# A minibinder against a HalOD1 domain

The target is a HalOD1 output domain-containing protein from Halobaculum sp. DT92, possibly just one domain of it.

Target sequence: MSSARRVVAREDVEGPVSAVVAAAVAEAEGFRPTAGATLYDAVDPDALDALYRREGTAVSVSFTHLGYRVSVDRDGTVTVAPE

The site centers on a target helix that includes Ala19, Ala22, Ala23 and Glu27, together with neighboring loops and the stretch around Tyr40. The binder is a helical protein of 94 residues that faces this site mainly with helices 1 and 3.

Starting binder: SEERAVLLRILAGFASAVSRVLKRAVASGDVEAGRREAKELARRSIDRALRRTSLSERELADLFLAMPPELIPPEAAELHDEVASDVLEEIERQ

The predicted pose of the binder on its target:
Amino acid sequence: MSSARRVVAREDVEGPVSAVVAAAVAEAEGFRPTAGATLYDAVDPDALDALYRREGTAVSVSFTHLGYRVSVDRDGTVTVAPE
Amino acid sequence: SEERAVLLRILAGFASAVSRVLKRAVASGDVEAGRREAKELARRSIDRALRRTSLSERELADLFLAMPPELIPPEAAELHDEVASDVLEEIERQ
Repeated sequence: MSSARRVVAREDVEGPVSAVVAAAVAEAEGFRPTAGATLYDAVDPDALDALYRREGTAVSVSFTHLGYRVSVDRDGTVTVAPE
Repeated sequence: SEERAVLLRILAGFASAVSRVLKRAVASGDVEAGRREAKELARRSIDRALRRTSLSERELADLFLAMPPELIPPEAAELHDEVASDVLEEIERQ
């Protein structure tokens, strides 16, 4: 099957940026359980949320998780793409 | 689709909320209260999704409770597994 890029805007999901990442990864995985892996293995979700608590942040973040490149832009929009 | 968007919203909200409940339970040592609270949260989230999607109760439970380890820290993993088992057992009894 094709390796499709997933984009989830923060306003489309209720919750902090870490929850948006979790939802985007879940969709990229086809809504199937991921054995033994957690976002904690890639980035501290609480630290990530703290960076985006205020609107208008000047930062963007990217990291690798489960073979994906996960990127969060300045608006909190999450992109999940195969690495 | 509208169903996809609804599912993602409820799933993300649940994943964030259950993570907070279980982290608090482990940190305080009030494990039984946390287990009960997490079970209630799961039930409410599954019920919301059941009303808004075409998925069955079992499919939603599998999705919500098998998928959300992303926000579950290692120290709460065992408690999360217990909550998942509890919810699945309750569904099987129906």

All structures and effects described here are unverified predictions from a structural model, not measurements. Each mutant is made from the running best and compared with it, and substitutions always refer to the binder.

## Around the target's Phe31 and Pro33

Hypothetically, would L11R make this binder worse at binding the target or better?

Prediction: worse. Binder Leu11 in helix 1 rests against target Phe31, whereas arginine only grazes target Ala26, and several other contacts loosen. A charged side chain probably makes a poor cover for this aromatic ring.

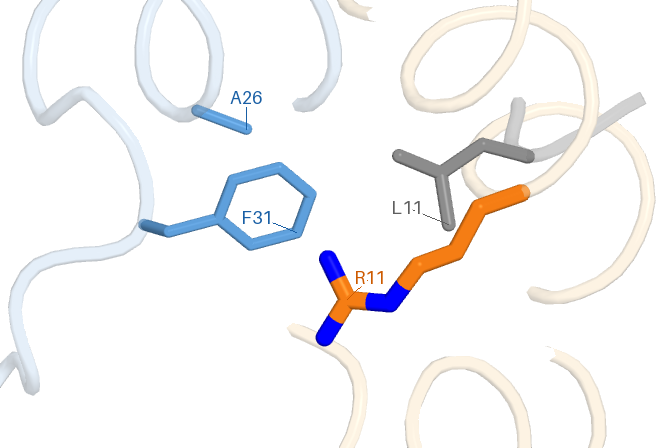
L11R near target Ala26 and Phe31, with the old side chain gray, the new one orange and target residues blue. Only one of the repeated predictions is pictured each time, with dashes for its possible hydrogen bonds; the text goes by what most predictions agree on, which may be fewer bonds.

Would you expect A66W with P73F to help this binder engage the target?

Prediction: no, the pair should hinder engagement. Tryptophan in helix 3 touches target Pro33 as alanine did, and phenylalanine in the following loop touches target Tyr40 as proline did. The larger rings find no new partners, but the contacts do not explain the decline.

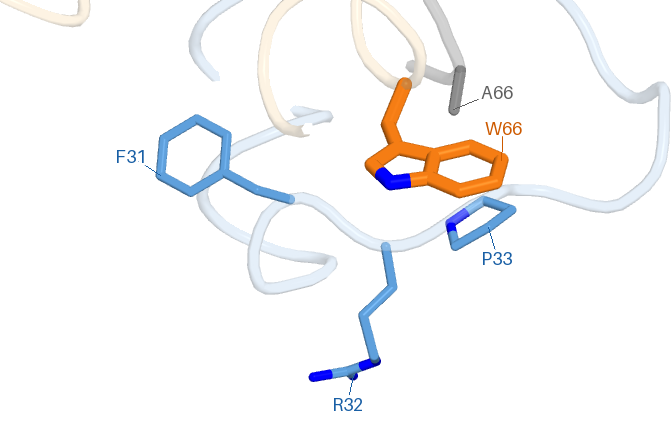
A66W beside target Phe31, Arg32 and Pro33.

## Facing the target helix

I need a binder at least as good as the running best. Is the R4N, L71F mutant predicted to clear that bar?

Prediction: no, it falls far short, with no reliable docked structure. Binder Arg4 in helix 1 forms a salt bridge with target Glu27, which neutral asparagine cannot do. Binder Leu71 in helix 3 nestles against target Ser18, Ala19 and Ala22, where a rigid ring may fit badly. Either change could be responsible.

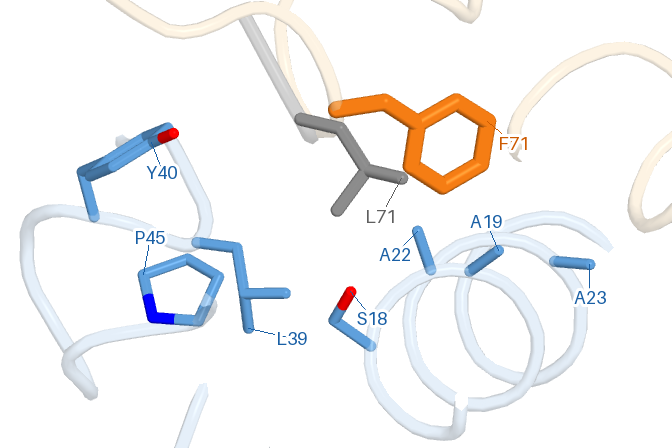
L71F near target Ser18, Ala19, Ala22 and Leu39.

For the L71D mutant, what is the direction of any predicted change in binding?

Prediction: sharply downward, and the model cannot place the binder with confidence. This single substitution shows that position 71 matters. Aspartate probably pays heavily for shedding water against a patch of small, mostly nonpolar side chains that suits leucine.

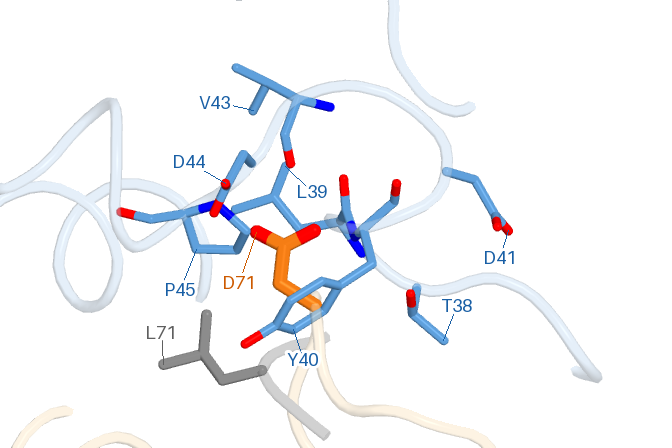
L71D laid onto the running best's pose, near target Thr38, Leu39, Tyr40 and Asp44.

I only have budget for mutants predicted to improve binding. Does L8F with L71Q qualify?

Prediction: it doesn't; binding drops steeply and the docking becomes uncertain. Binder Leu8 in helix 1 lies among target Ala23, Glu27 and Phe31, which phenylalanine might crowd. Glutamine puts a polar group at position 71 again, although its share of the loss is unknown.

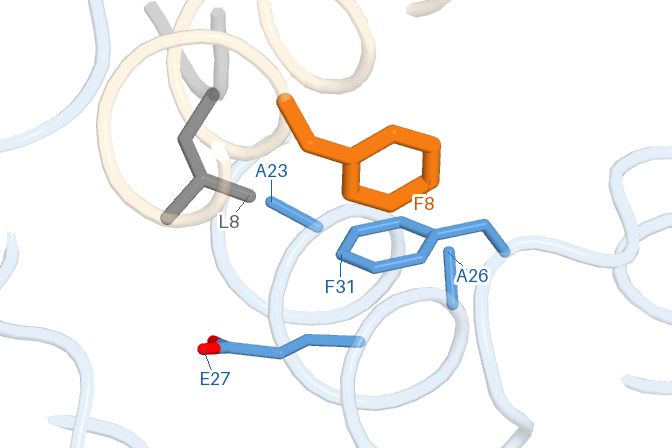
L8F among target Ala23, Ala26, Glu27 and Phe31.

## Along helices 1 and 3

Hypothetically, would R9L with S19P make binding worse or better?

Prediction: much worse, leaving no dependable pose. Binder Arg9 lies against target Glu14, and leucine removes a positive charge beside that acid. Binder Ser19 has no steady target contact, but proline within helix 1 could disrupt its backbone hydrogen bonds.

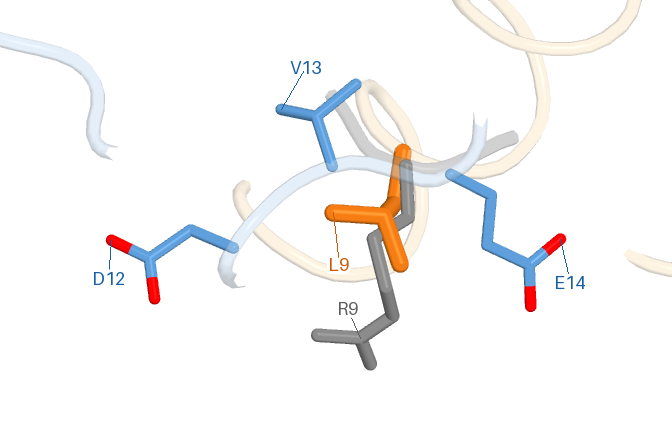
R9L laid onto the running best's pose, beside target Asp12, Val13 and Glu14.

Would you expect M67Q with P73S to help engagement?

Prediction: no, they should hinder it. Binder Met67 in helix 3 touches target Ala26, while glutamine instead hydrogen-bonds to the backbone of target Arg32. Serine keeps the contact with target Tyr40, but binder Arg4 loses its salt bridge. The new hydrogen bond apparently does not repay the losses.

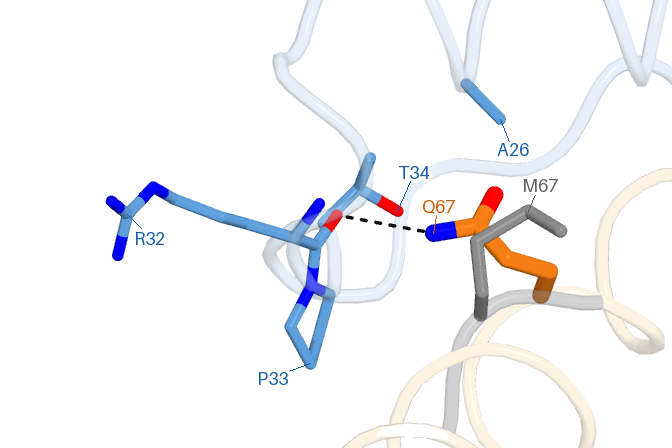
M67Q near target Ala26, Arg32, Pro33 and Thr34.

Is R9Q with I72M predicted to be at least as good as the running best?

Prediction: no, it falls short. Unlike arginine, glutamine only skims target residues Asp12 to Glu14. Loop residue Ile72 of the binder brushes target Thr38 and Tyr40, and methionine brushes only the latter. Binder Arg4 also ends up near target Arg6, a like charge that may add to the cost.

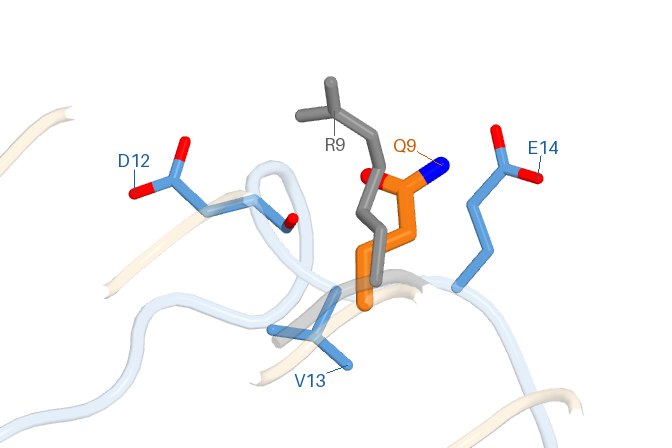
R9Q beside target Asp12, Val13 and Glu14.

For the A12L, E70P mutant, which way does predicted binding move?

Prediction: far downward, with no trustworthy complex. Binder Ala12 sits against target Val13 and Ala19, where leucine may be too large. Binder Glu70 hydrogen-bonds to target His65 and pairs its backbone with that of target Leu39. Proline lacks a backbone NH and could spoil that pairing, but the two effects cannot be separated.

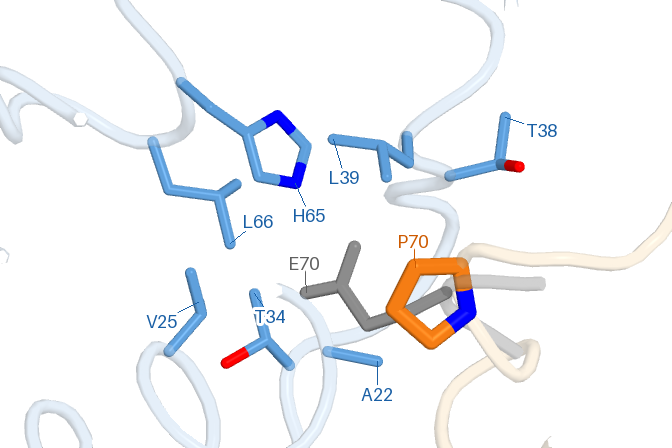
E70P near target Ala22, Thr38, Leu39 and His65.

With a budget only for predicted improvements, does E70W qualify?

Prediction: it doesn't; binding is about flat. Tryptophan gives up the hydrogen bond to target His65 but keeps the backbone pairing with target Leu39. It also lies against target Ala22 and Ala26 and makes a backbone hydrogen bond with target Thr38, while binder Leu71 loses touch with Ala22. The backbone may matter more here than the side chain, or the gains and losses may cancel.

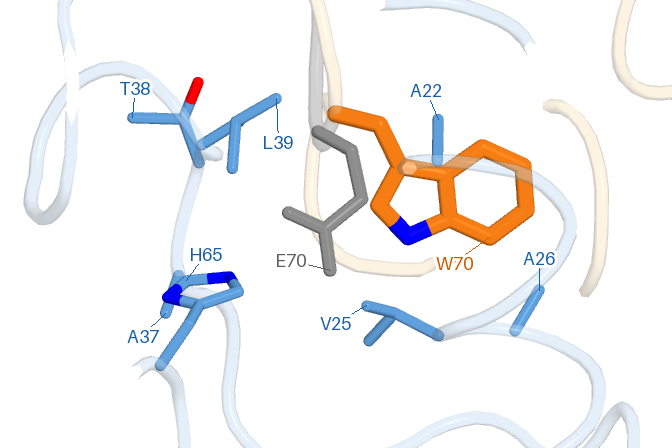
E70W among target Ala22, Ala26, Thr38, Leu39 and His65.

## The target loops at Glu14 and Thr38

Hypothetically, would S16M with P69Q make binding worse or better?

Prediction: worse. Methionine in helix 1 touches target Pro16 just as serine did. Binder Pro69 in helix 3 hardly reaches target Ala37 and Thr38, while glutamine makes a backbone hydrogen bond with Thr38. These contacts give no clear reason for the decline.

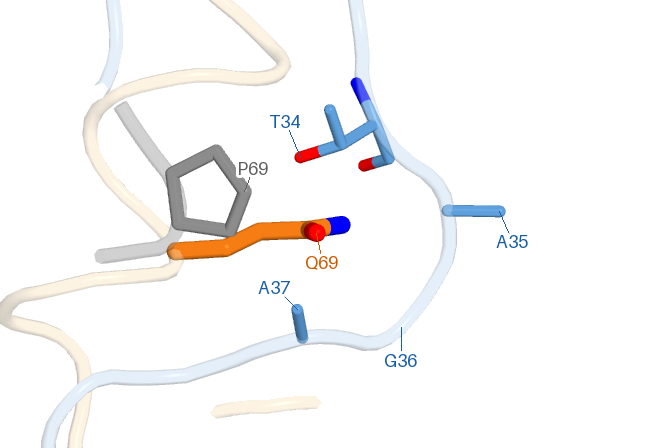
P69Q beside target Thr34, Ala35, Gly36 and Ala37.

Would you expect R9K with P68L to help engagement?

Prediction: yes, they should help, and this mutant becomes the running best. Lysine keeps the positive charge and contacts target Asp12 as well as Glu14, although binder Glu70 no longer lies against target His65. Neither residue at position 68 touches the target steadily, but replacing proline may ease the shape of helix 3. Either substitution could account for the gain.

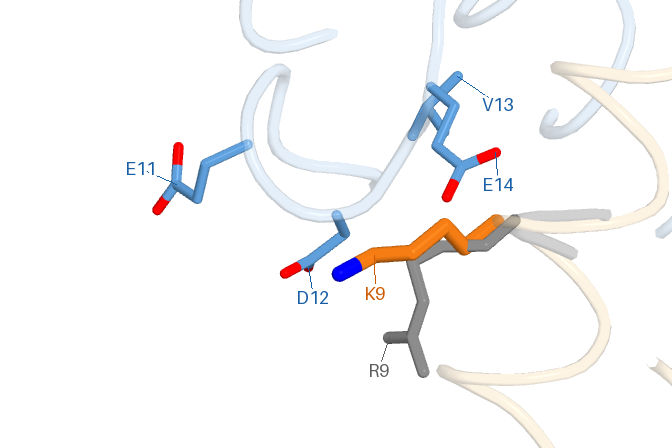
R9K beside target Glu11, Asp12, Val13 and Glu14.

Does R4F with R48E clear the predicted bar set by the new running best?

Prediction: no, it falls far short and finds no convincing pose. Binder Arg4 pairs with target Glu27, and binder Arg48 in helix 2 now pairs with target Glu14. The mutant removes both salt bridges and puts an acid near an acid, which probably suits this negative surface poorly.

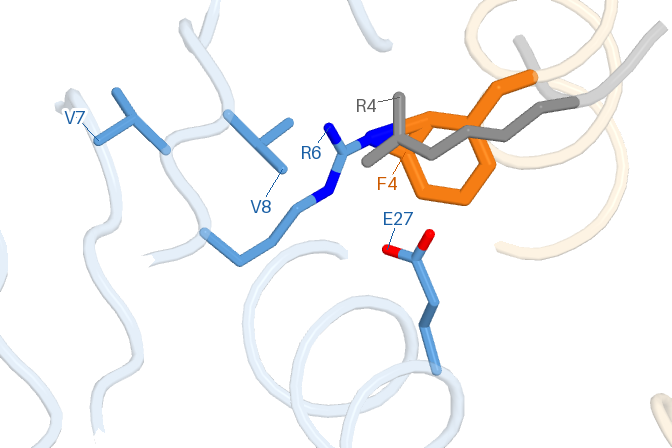
R4F near target Arg6, Val7, Val8 and Glu27.

For the L65M, P69Y mutant, what is the direction of any predicted change?

Prediction: upward, and both substitutions are carried forward. Binder Pro69 has by now a backbone hydrogen bond with target Thr38; tyrosine instead spreads across target Gly36, Ala37 and Thr38. Binder Leu7 also reaches target Phe31, although a few hydrogen bonds disappear. Position 65 has no steady target contact before or after, so the ring is the more obvious explanation, but it is not tested alone.

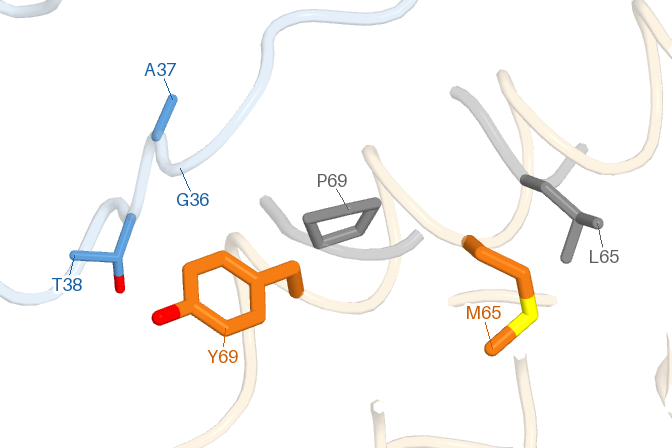
P69Y and L65M, shown with target Gly36, Ala37 and Thr38.

Does A12V qualify for a budget reserved for predicted improvements?

Prediction: it qualifies; binding goes up, and valine joins the running best. In the preceding design, binder Ala12 contacts only target Ala19, whereas valine reaches target Val13, Ala19 and Val20. It probably fills a small nonpolar hollow. Whether leucine would overfill it remains open, because A12L came with E70P.

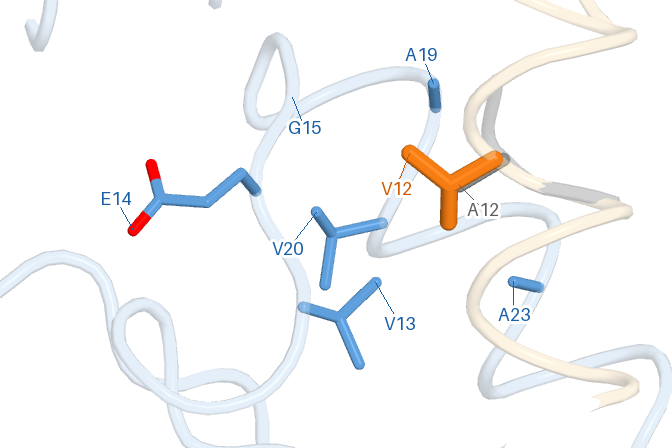
A12V among target Val13, Ala19, Val20 and Ala23.

## Between the target's Phe31 and Tyr40

Hypothetically, would L8V with P73Y make binding worse or better?

Prediction: much worse. The shorter valine keeps target Phe31 and gains Val13, but loses Ala23 and Glu27. Tyrosine touches target Tyr40 as proline did, while binder Tyr69 comes away from target Gly36 and Ala37. Both areas may contribute.

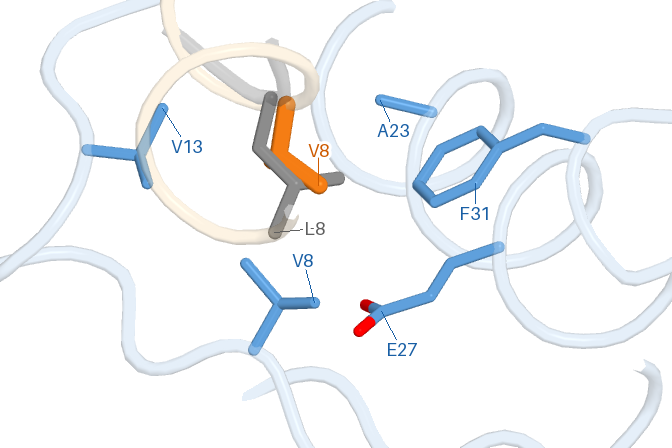
L8V near target Val13, Ala23, Glu27 and Phe31.

Would you expect P73F alone to help engagement?

Prediction: no, it should hinder engagement severely. Phenylalanine still touches target Tyr40, but binder Tyr69 again loses target Gly36 and Ala37, and binder Glu70 slips off target Thr38. Proline probably holds the loop in a shape that seats these neighbors, which fits the decline of every mutant that replaces it.

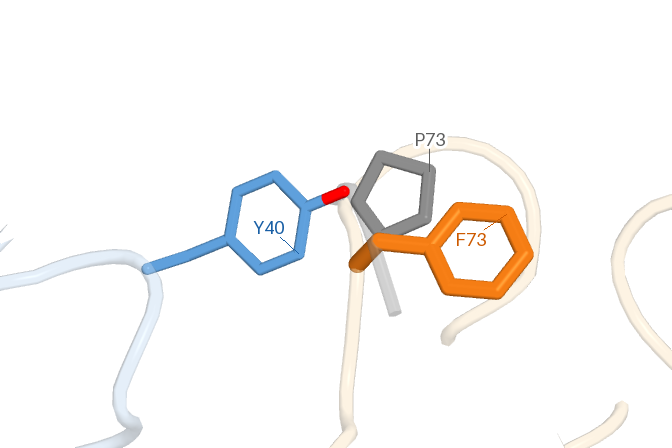
P73F beside target Tyr40.

Is K9A with K23Q predicted to match or surpass the running best?

Prediction: no, it falls short. Binder Lys9 by now only grazes target Asp12 and Val13, and alanine grazes just Val13. In helix 1, glutamine turns the salt bridge between binder Lys23 and target Asp46 into a neutral hydrogen bond. Other contacts come and go, but losing two positive charges near acidic residues is a plausible cause.

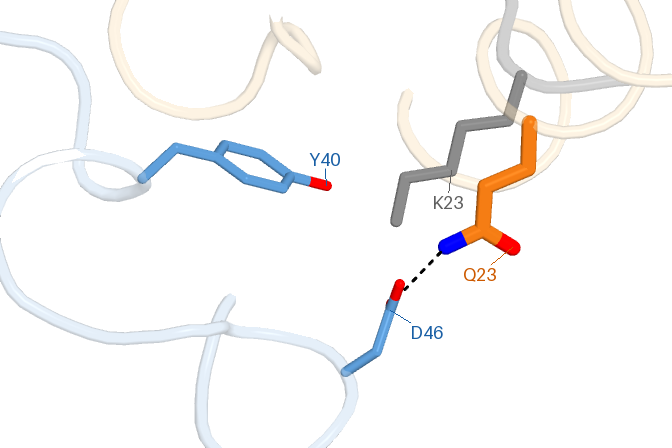
K23Q near target Tyr40 and Asp46.

For the L63E, Y69F mutant, which way does predicted binding move?

Prediction: steeply downward. Glutamate in helix 3 still touches target Phe31 as leucine did, but places a charge against the ring. Phenylalanine, lacking tyrosine's hydroxyl, only skims the target loop around Ala37 and Thr38. Binder Leu7 and Leu8 lose contacts too, and neither substitution can be blamed alone.

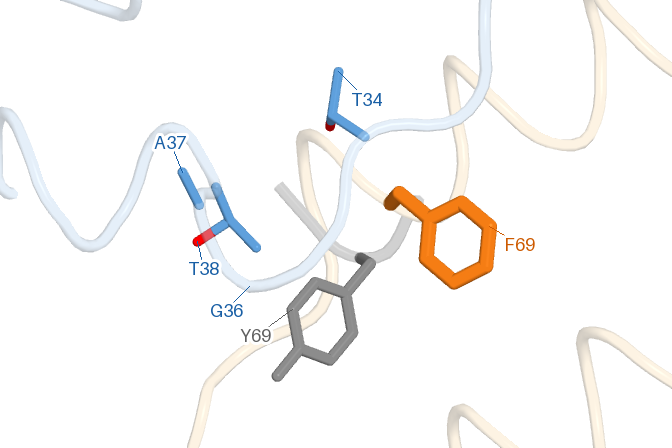
Y69F near target Thr34, Gly36, Ala37 and Thr38.

## What this target wants

The best design overall carries R9K, A12V, L65M, P68L and P69Y. It is predicted to bind far better than the starting binder, and its modelled interface is confident.

Final binder: SEERAVLLKILVGFASAVSRVLKRAVASGDVEAGRREAKELARRSIDRALRRTSLSERELADLFMAMLYELIPPEAAELHDEVASDVLEEIERQ

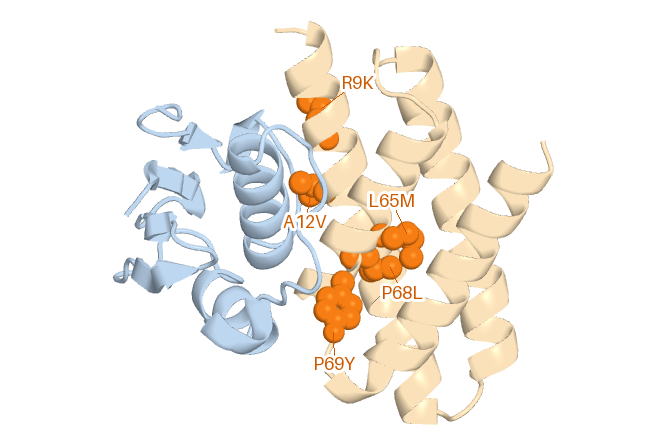
The final complex, with the target pale blue, the binder pale orange and side chains that differ from the start as orange spheres.

The predictions favor a nonpolar center of moderately sized side chains. Binder leucines 7, 8, 11 and 63 surround target Phe31, while Met67 and Leu71 cover the small residues of the target helix. Valine at binder position 12 suits the hollow by target Val13, Ala19 and Val20.

At the rim, they favor positive charges, with binder Arg4 opposite target Glu27 and binder Lys23 opposite target Asp46, although neither is tested alone. Around the end of helix 3, the favored arrangement has binder Tyr69 across the target loop from Gly36 to Thr38, and proline at position 73 against target Tyr40. Binder position 70 pairs its backbone with target Leu39 and accepts either glutamate or tryptophan.

The clearest things to avoid, according to the predictions, are arginine at binder position 11, aspartate at 71 and phenylalanine at 73. Paired substitutions also suggest caution about removing positive charges and about putting proline at positions 19 or 70.